# Fitting a minibinder to a Nesterenkonia immunity protein

The surface this binder covers is made mostly of strands and their connecting loops, with hydrophobic side chains lying close to acidic ones. It belongs to immunity protein 10 of a polymorphic toxin system from Nesterenkonia, and the binder is a 92-residue miniprotein. All structures and changes in binding described here come from computation, not experiment.

Target sequence: MEALFSRHYVEWGDYEEVDDEVSRFFVVMGNFDCHGLQYRVEETQDEVAVAVITGTREGVNECTEEAVLGAIDVELENPVGVRDVVDLSQRL

Starting binder: RIVIVFNPVDFDPDDEDEFDIEEVIKELEEMKDYFKNRKFKQRKKYIQFLDYVISILKNPDDSSKELSEFGSPKFLKRIKRFFKKIIKKNKQ

Co-folded model of the target and the binder:
């Protein structure tokens, strides 16, 4: 797993199920050469709570100000089903 | 796994769908105005992304004679859904 620096939460805008146990969460992020994504997930019977984390890659001192629409695939223990999908970062 | 969904710099002119660029810019400007009037933590990032997309659409270089092939309805649907979900989350 790649190390990220200056890590902080970023609100994700949407998600889609790409497999039974994998959902893709979309975020606006900095250019990929300079920035990366990580996630945290907490699952209960009623909710799938996901926080997306962004940060700067190791060894990068200057980043262009480009922005991209990126996504990160989140592995789940169970399919989303009828559960609510919420932004975990809003609770921290 | 991280996936780049859209990089405005890497727009693919081979997209089969055509659309009215002026109408697209109008809708993006409306989305931007919405975010300007909201108070959520990361609105600046979304406004910056929208500004970047708009600037690319407005200022094609001389070699962009094929401007009618710039962008696709499918991509715009995804962008609209992404921002619409964020807007809906912040409504009273």
């Amino acid at each position: 797993m790649e190390a990220l620096f200056s890590r902080h939460y970023v609100e994700w805008g949407d998600y889609e199920e790409v497999d039974d146990e994998v959902s893709r969460f979309f975020v606006v992020m900095g250019n990929f050469d300079c920035h990366g994504l990580q996630y945290r997930v907490e699952e209960t019977q009623d909710e799938v709570a996901v926080a997306v984390i962004t940060g700067t890659r190791e060894g990068v001192n200057e980043c262009t100000e480009e922005a991209v629409l990126g996504a990160i695939d989140v592995e789940l223990e169970n399919p989303v089903g009828v559960r609510d999908v919420v932004d975990l970062s809003q609770r921290l | 796994r991280i996936v780049i969904v859209f990089n405005p710099v890497d727009f693919d002119p081979d997209d089969e769908d055509e659309f009215d660029i002026e109408e697209v810019i109008k809708e993006l400007e409306e989305m931007k105005d919405y975010f300007k009037n909201r108070k959520f933590k990361q609105r600046k990032k979304y406004i910056q992304f929208l500004d970047y997309v708009i600037s690319i659409l407005k200022n094609p270089d001389d070699s962009s004679k094929e401007l009618s092939e710039f962008g696709s309805p499918k991509f715009l649907k995804r962008i609209k859904r992404f921002f619409k979900k964020i807007i809906k989350k912040n409504k009273q």

Mutations are always in the binder, and the residues they contact are always the target's. Each variant is compared with the reference, the best design up to that point.

## F40M and F82W

F40, in a loop, grazes target E11, while F82 in helix 4 rests against G13, F26, V27, V28 and L69. The modelled interface deteriorates, and the starting design remains the reference. No reliable pose emerges. Tryptophan may be too bulky for this site, though F40M could also contribute.

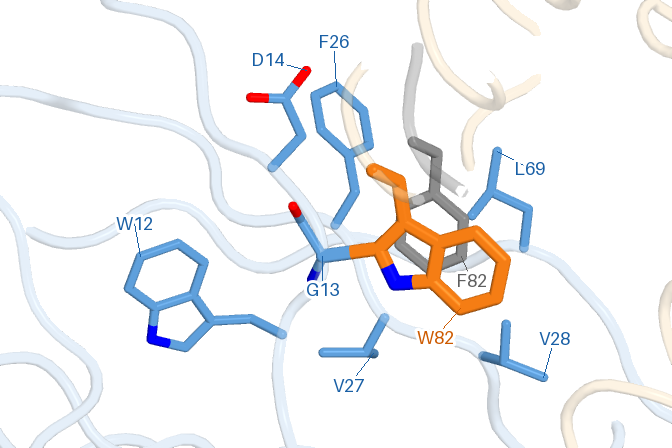
F82W near target G13, F26, V28 and L69, with the old side chain gray, the new one orange and target residues blue. Each close-up shows one of several predicted models, with close polar atoms joined by dashes; the discussion ignores those that don't recur across predictions.

## I79E and K89R

Both positions lie in helix 4, where I79 brushes target L69 and K89 forms a salt bridge with E11. By the model, this variant is less likely to bind, and it is dropped. Its placement is uncertain, but a carboxylate beside a leucine is a plausible liability.

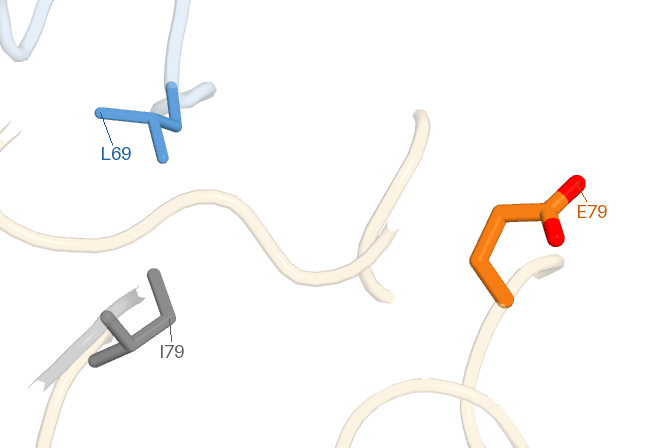
I79E beside target L69, overlaid on the reference pose.

## Q48M and K85R

Q48 in helix 2 has no lasting contact. K85 in helix 4 lies against target G13 and D14, forming a salt bridge with the latter.

The pair is predicted to stabilize the complex greatly and becomes the reference. M48 reaches target E65, E66 and A67, R85 keeps the bridge, and binder K45 gains packing on M29 and A67, although some contacts near the binder's N-terminus disappear. Extra packing along helix 2 may explain the gain, but neither mutation is tested alone.

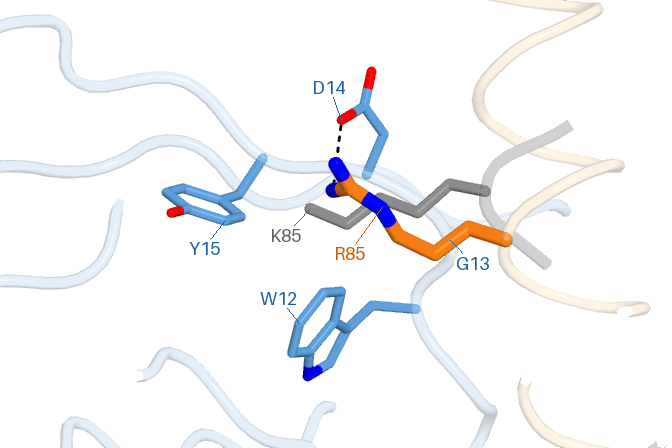
K85R with target W12, G13, D14 and Y15.

## R1Y and K45M

R1, in the first strand, makes a backbone hydrogen bond to target D73, and K45 in helix 2 touches M29 and A67. The modelled interface deteriorates sharply, so the reference stands. Without a dependable pose, the cause is unclear, though losing two positive charges may hurt against so acidic a target.

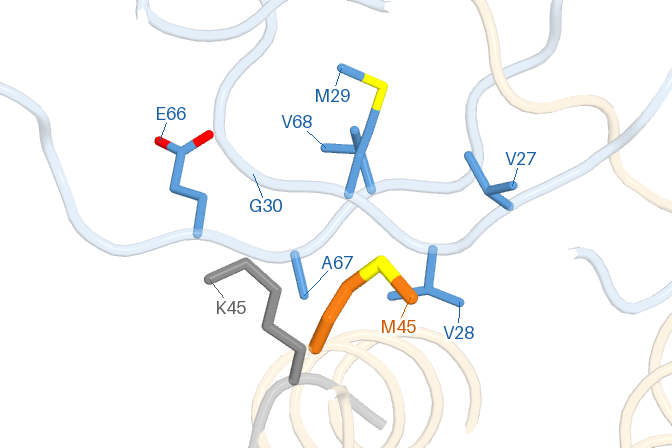
K45M near target V28, M29 and A67, overlaid on the reference pose.

## Q42S and R78H

Loop residue Q42 touches target V10 and hydrogen-bonds to the backbone of V28. R78 in helix 4 forms salt bridges with D14 and E16 and leans on F26.

These mutations are predicted to destabilize the complex and are discarded. S42 hardly reaches V10 and loses the hydrogen bond. H78 keeps F26 but trades its salt bridges for a hydrogen bond to D14. Both replacements are probably too short, and histidine is also largely uncharged.

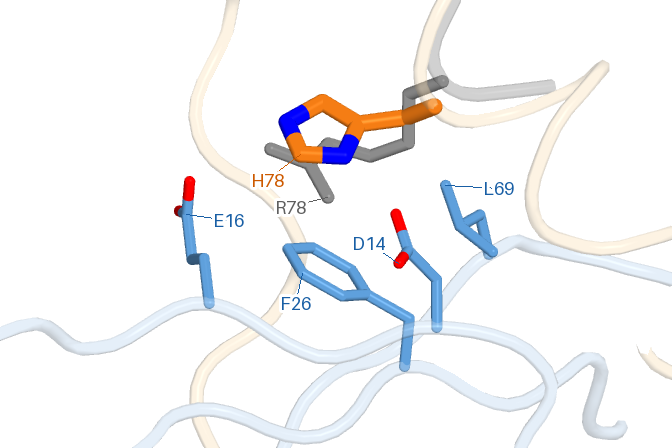
R78H with target D14, E16, F26 and L69.

## D12N and M48I

D12 sits in a loop without a regular partner, while M48 covers target E65, E66 and A67. The modelled interface holds about level, and the reference is retained. N12 stays unengaged and I48 touches only A67, suggesting that methionine's longer reach is dispensable.

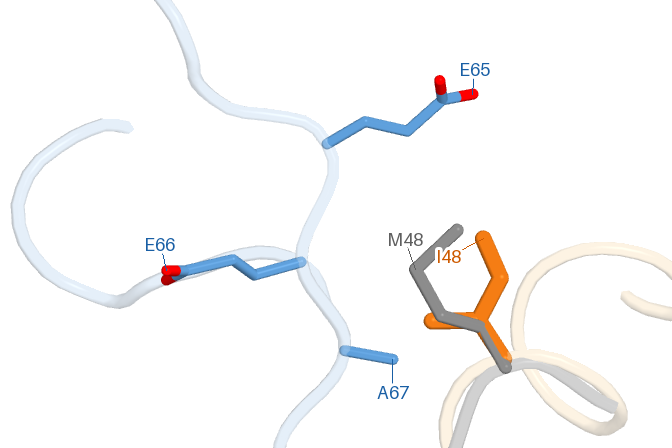
M48I with target E65, E66 and A67.

## V5G and K89R

In the current reference, loop residue V5 contacts target F32 and V68, and K89 hydrogen-bonds to the backbone of W12. The modelled interface improves, and both mutations are carried forward.

G5 makes no stable contact. R89 keeps the hydrogen bond, adds salt bridges to E11 and D87, and touches Q90, while binder K45 and F49 settle onto V28. Arginine's broad charged tip probably suits this acidic corner, though glycine may help by freeing the loop. The earlier setback with K89R now points more toward I79E.

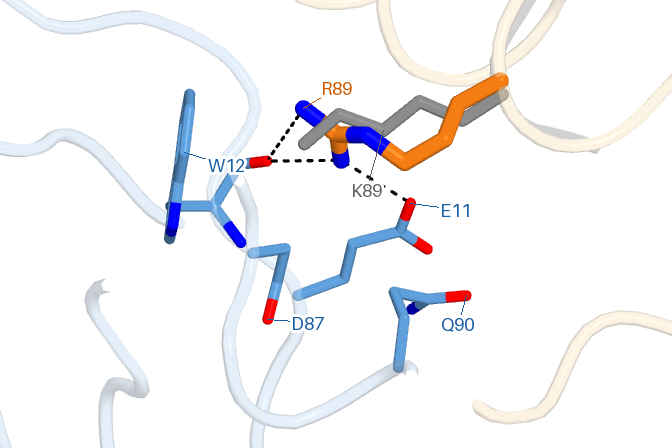
K89R with target E11, W12, D87 and Q90.

## R78I and F83L

R78 pairs with target D14 and E16 and touches F26, while F83, also in helix 4, skims V28. The model rates this variant far less likely to bind, and it is set aside. I78 retains only F26, and L83 has no consistent partner. Losing the salt bridges is the likeliest cause, echoing R78H.

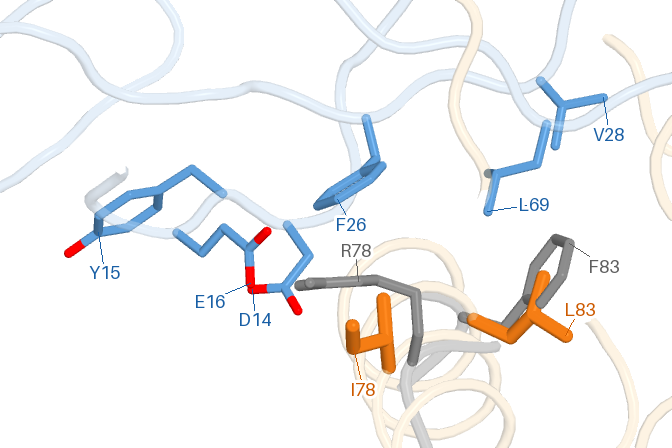
R78I and F83L with target D14, E16, F26 and V28.

## I4N and K45Y

I4, in the first strand, now lacks a steady partner, whereas K45 lies across target V28, M29 and A67. Predicted stability is essentially unchanged, so the reference stays. N4 makes no lasting contact, and Y45 touches M29, G30 and A67. Position 45 apparently can do without a charge, which weakens that explanation for the variant containing K45M.

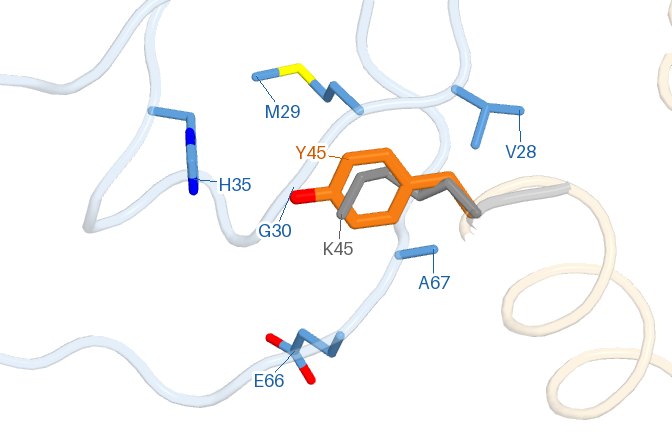
K45Y with target V28, M29, G30 and A67.

## G5A and R81Y

G5 has no regular contact, and R81 in helix 4 forms a salt bridge with target D14. Together the mutations are predicted to destabilize the complex, and neither is kept. A5 picks up F26, but Y81 only grazes G13 and D14. The missing salt bridge may outweigh the new packing, or the loop may prefer glycine.

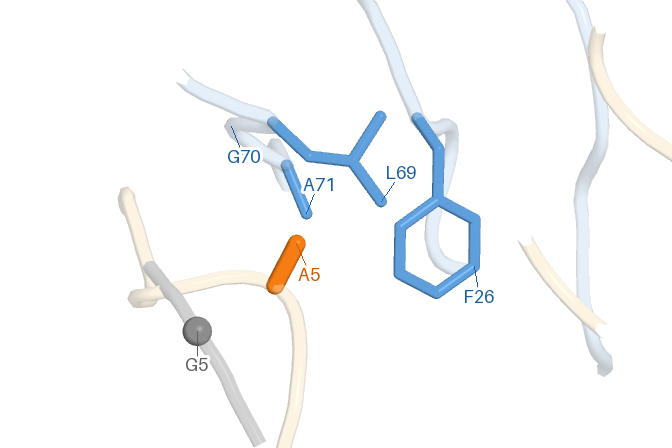
G5A with target F26, L69, G70 and A71.

## Y46R and R89E

Y46 in helix 2 rests on target V28, and R89 bridges E11 and D87. The modelled interface deteriorates severely, leaving the reference in place. No convincing pose is found. Glutamate at 89 would likely repel both acids, and arginine at 46 would put a charge beside a hydrophobic residue.

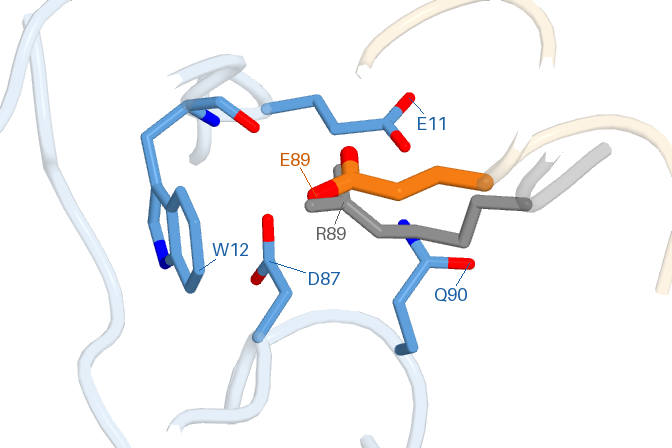
R89E with target E11, W12, D87 and Q90, overlaid on the reference pose.

## Q42G and R85W

Q42 contacts target V10 and the backbone of V28. R85 forms a salt bridge with D14 and hydrogen-bonds to the backbone of G13.

Binding is much less likely, by the model, and the variant is rejected. G42 loses its contacts, while W85 lies against W12 and G13 without either polar interaction. Aromatic packing seems a poor substitute, although the two losses cannot be separated.

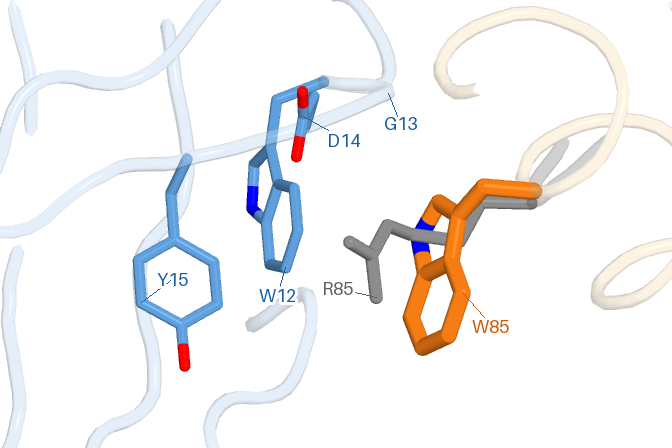
R85W with target W12, G13, D14 and Y15.

## F82W and R85K

F82 now nestles among target W12, G13, D14, F26, V27, V28 and L69, with R85 alongside at G13 and D14. A large destabilization is predicted, so the reference holds. As in the first F82W variant, no trustworthy pose appears. Since the starting design accommodates lysine at 85, crowding by tryptophan is the stronger suspect.

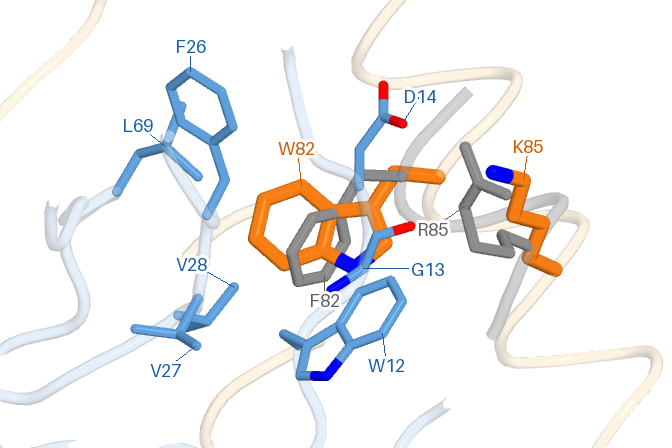
F82W and R85K with target G13, D14, F26, V28 and L69.

## K44R and Y46K

In helix 2, K44 just reaches target E65 and Y46 sits on V28. The modelled interface deteriorates, and the pair is not adopted. R44 forms a salt bridge with E65 and K46 with E11, but position 46 leaves V28, and binder Q42 loses its hydrogen bond there. The new charge pairs probably fail to repay those losses.

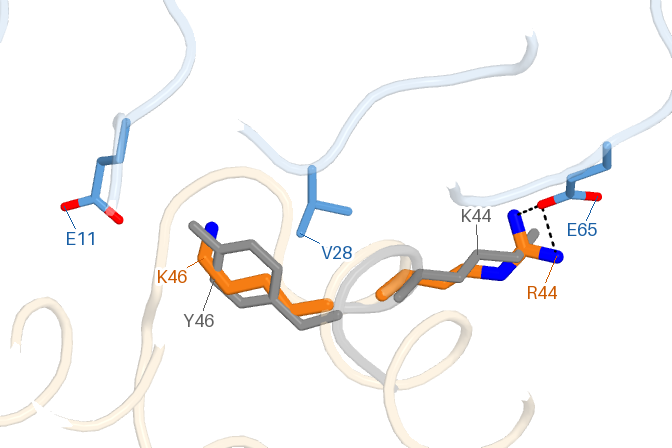
K44R and Y46K with target E11, V28 and E65.

## D10E and R78N

Loop residue D10 has no stable partner, while R78 engages target D14, E16 and F26. The model finds this variant less likely to bind, and the reference is kept. E10 remains unengaged and N78 scarcely reaches D14. Like histidine and isoleucine, asparagine seems to lack the length and charge this site favors.

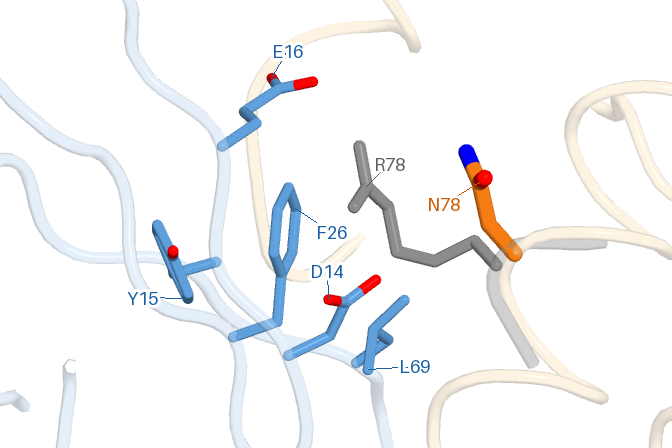
R78N with target D14, E16 and F26.

## I4V and F6L

I4 makes no persistent contact, and F6, in the following loop, touches target L69. The change is predicted to be roughly neutral and is not carried forward. V4 gains F32 while L6 loses L69, so the effects may cancel or simply be small.

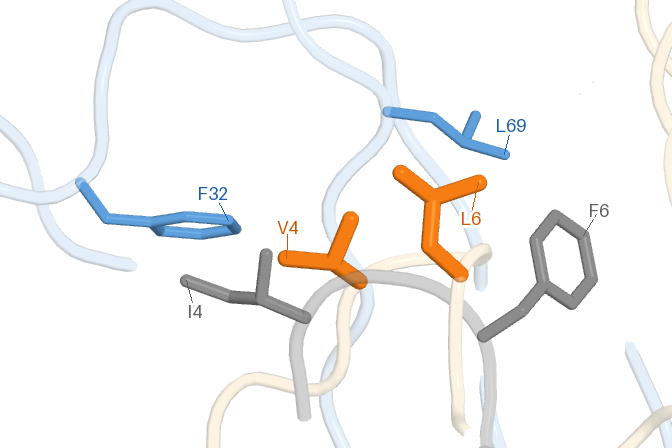
I4V and F6L with target F32 and L69.

## What the predictions favor

The best design carries V5G, Q48M, K85R and K89R. It has a confidently modelled interface and is predicted to be far more likely to bind than the start.

Final binder: RIVIGFNPVDFDPDDEDEFDIEEVIKELEEMKDYFKNRKFKQRKKYIMFLDYVISILKNPDDSSKELSEFGSPKFLKRIKRFFKRIIKRNKQ

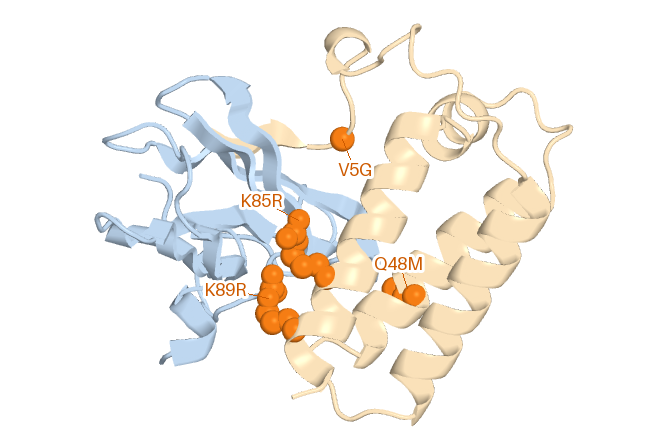
The final complex, with the target pale blue, the binder pale orange and the side chains that differ from the start as orange spheres.

Because mutations come in pairs, preferences at single positions are inferences. The predictions favor hydrophobic cover over target F26, V28, A67 and L69, supplied by binder Y46, F49, I79 and a closely fitted phenylalanine at 82. Around it, they favor long, positive side chains: R78, R81 and R85 for target D14, with R78 also reaching E16, and R89 for E11 and D87. Binder Q42 appears to need its length and hydrogen bonding to reach the backbone of V28.

Positions 45 and 48 add packing with some latitude, accepting tyrosine and isoleucine respectively, and position 4 also seems tolerant. The changes to avoid are tryptophan at 82, charges at 46 or 79, a shortened side chain at 42, and neutral or acidic replacements for the arginines of helix 4.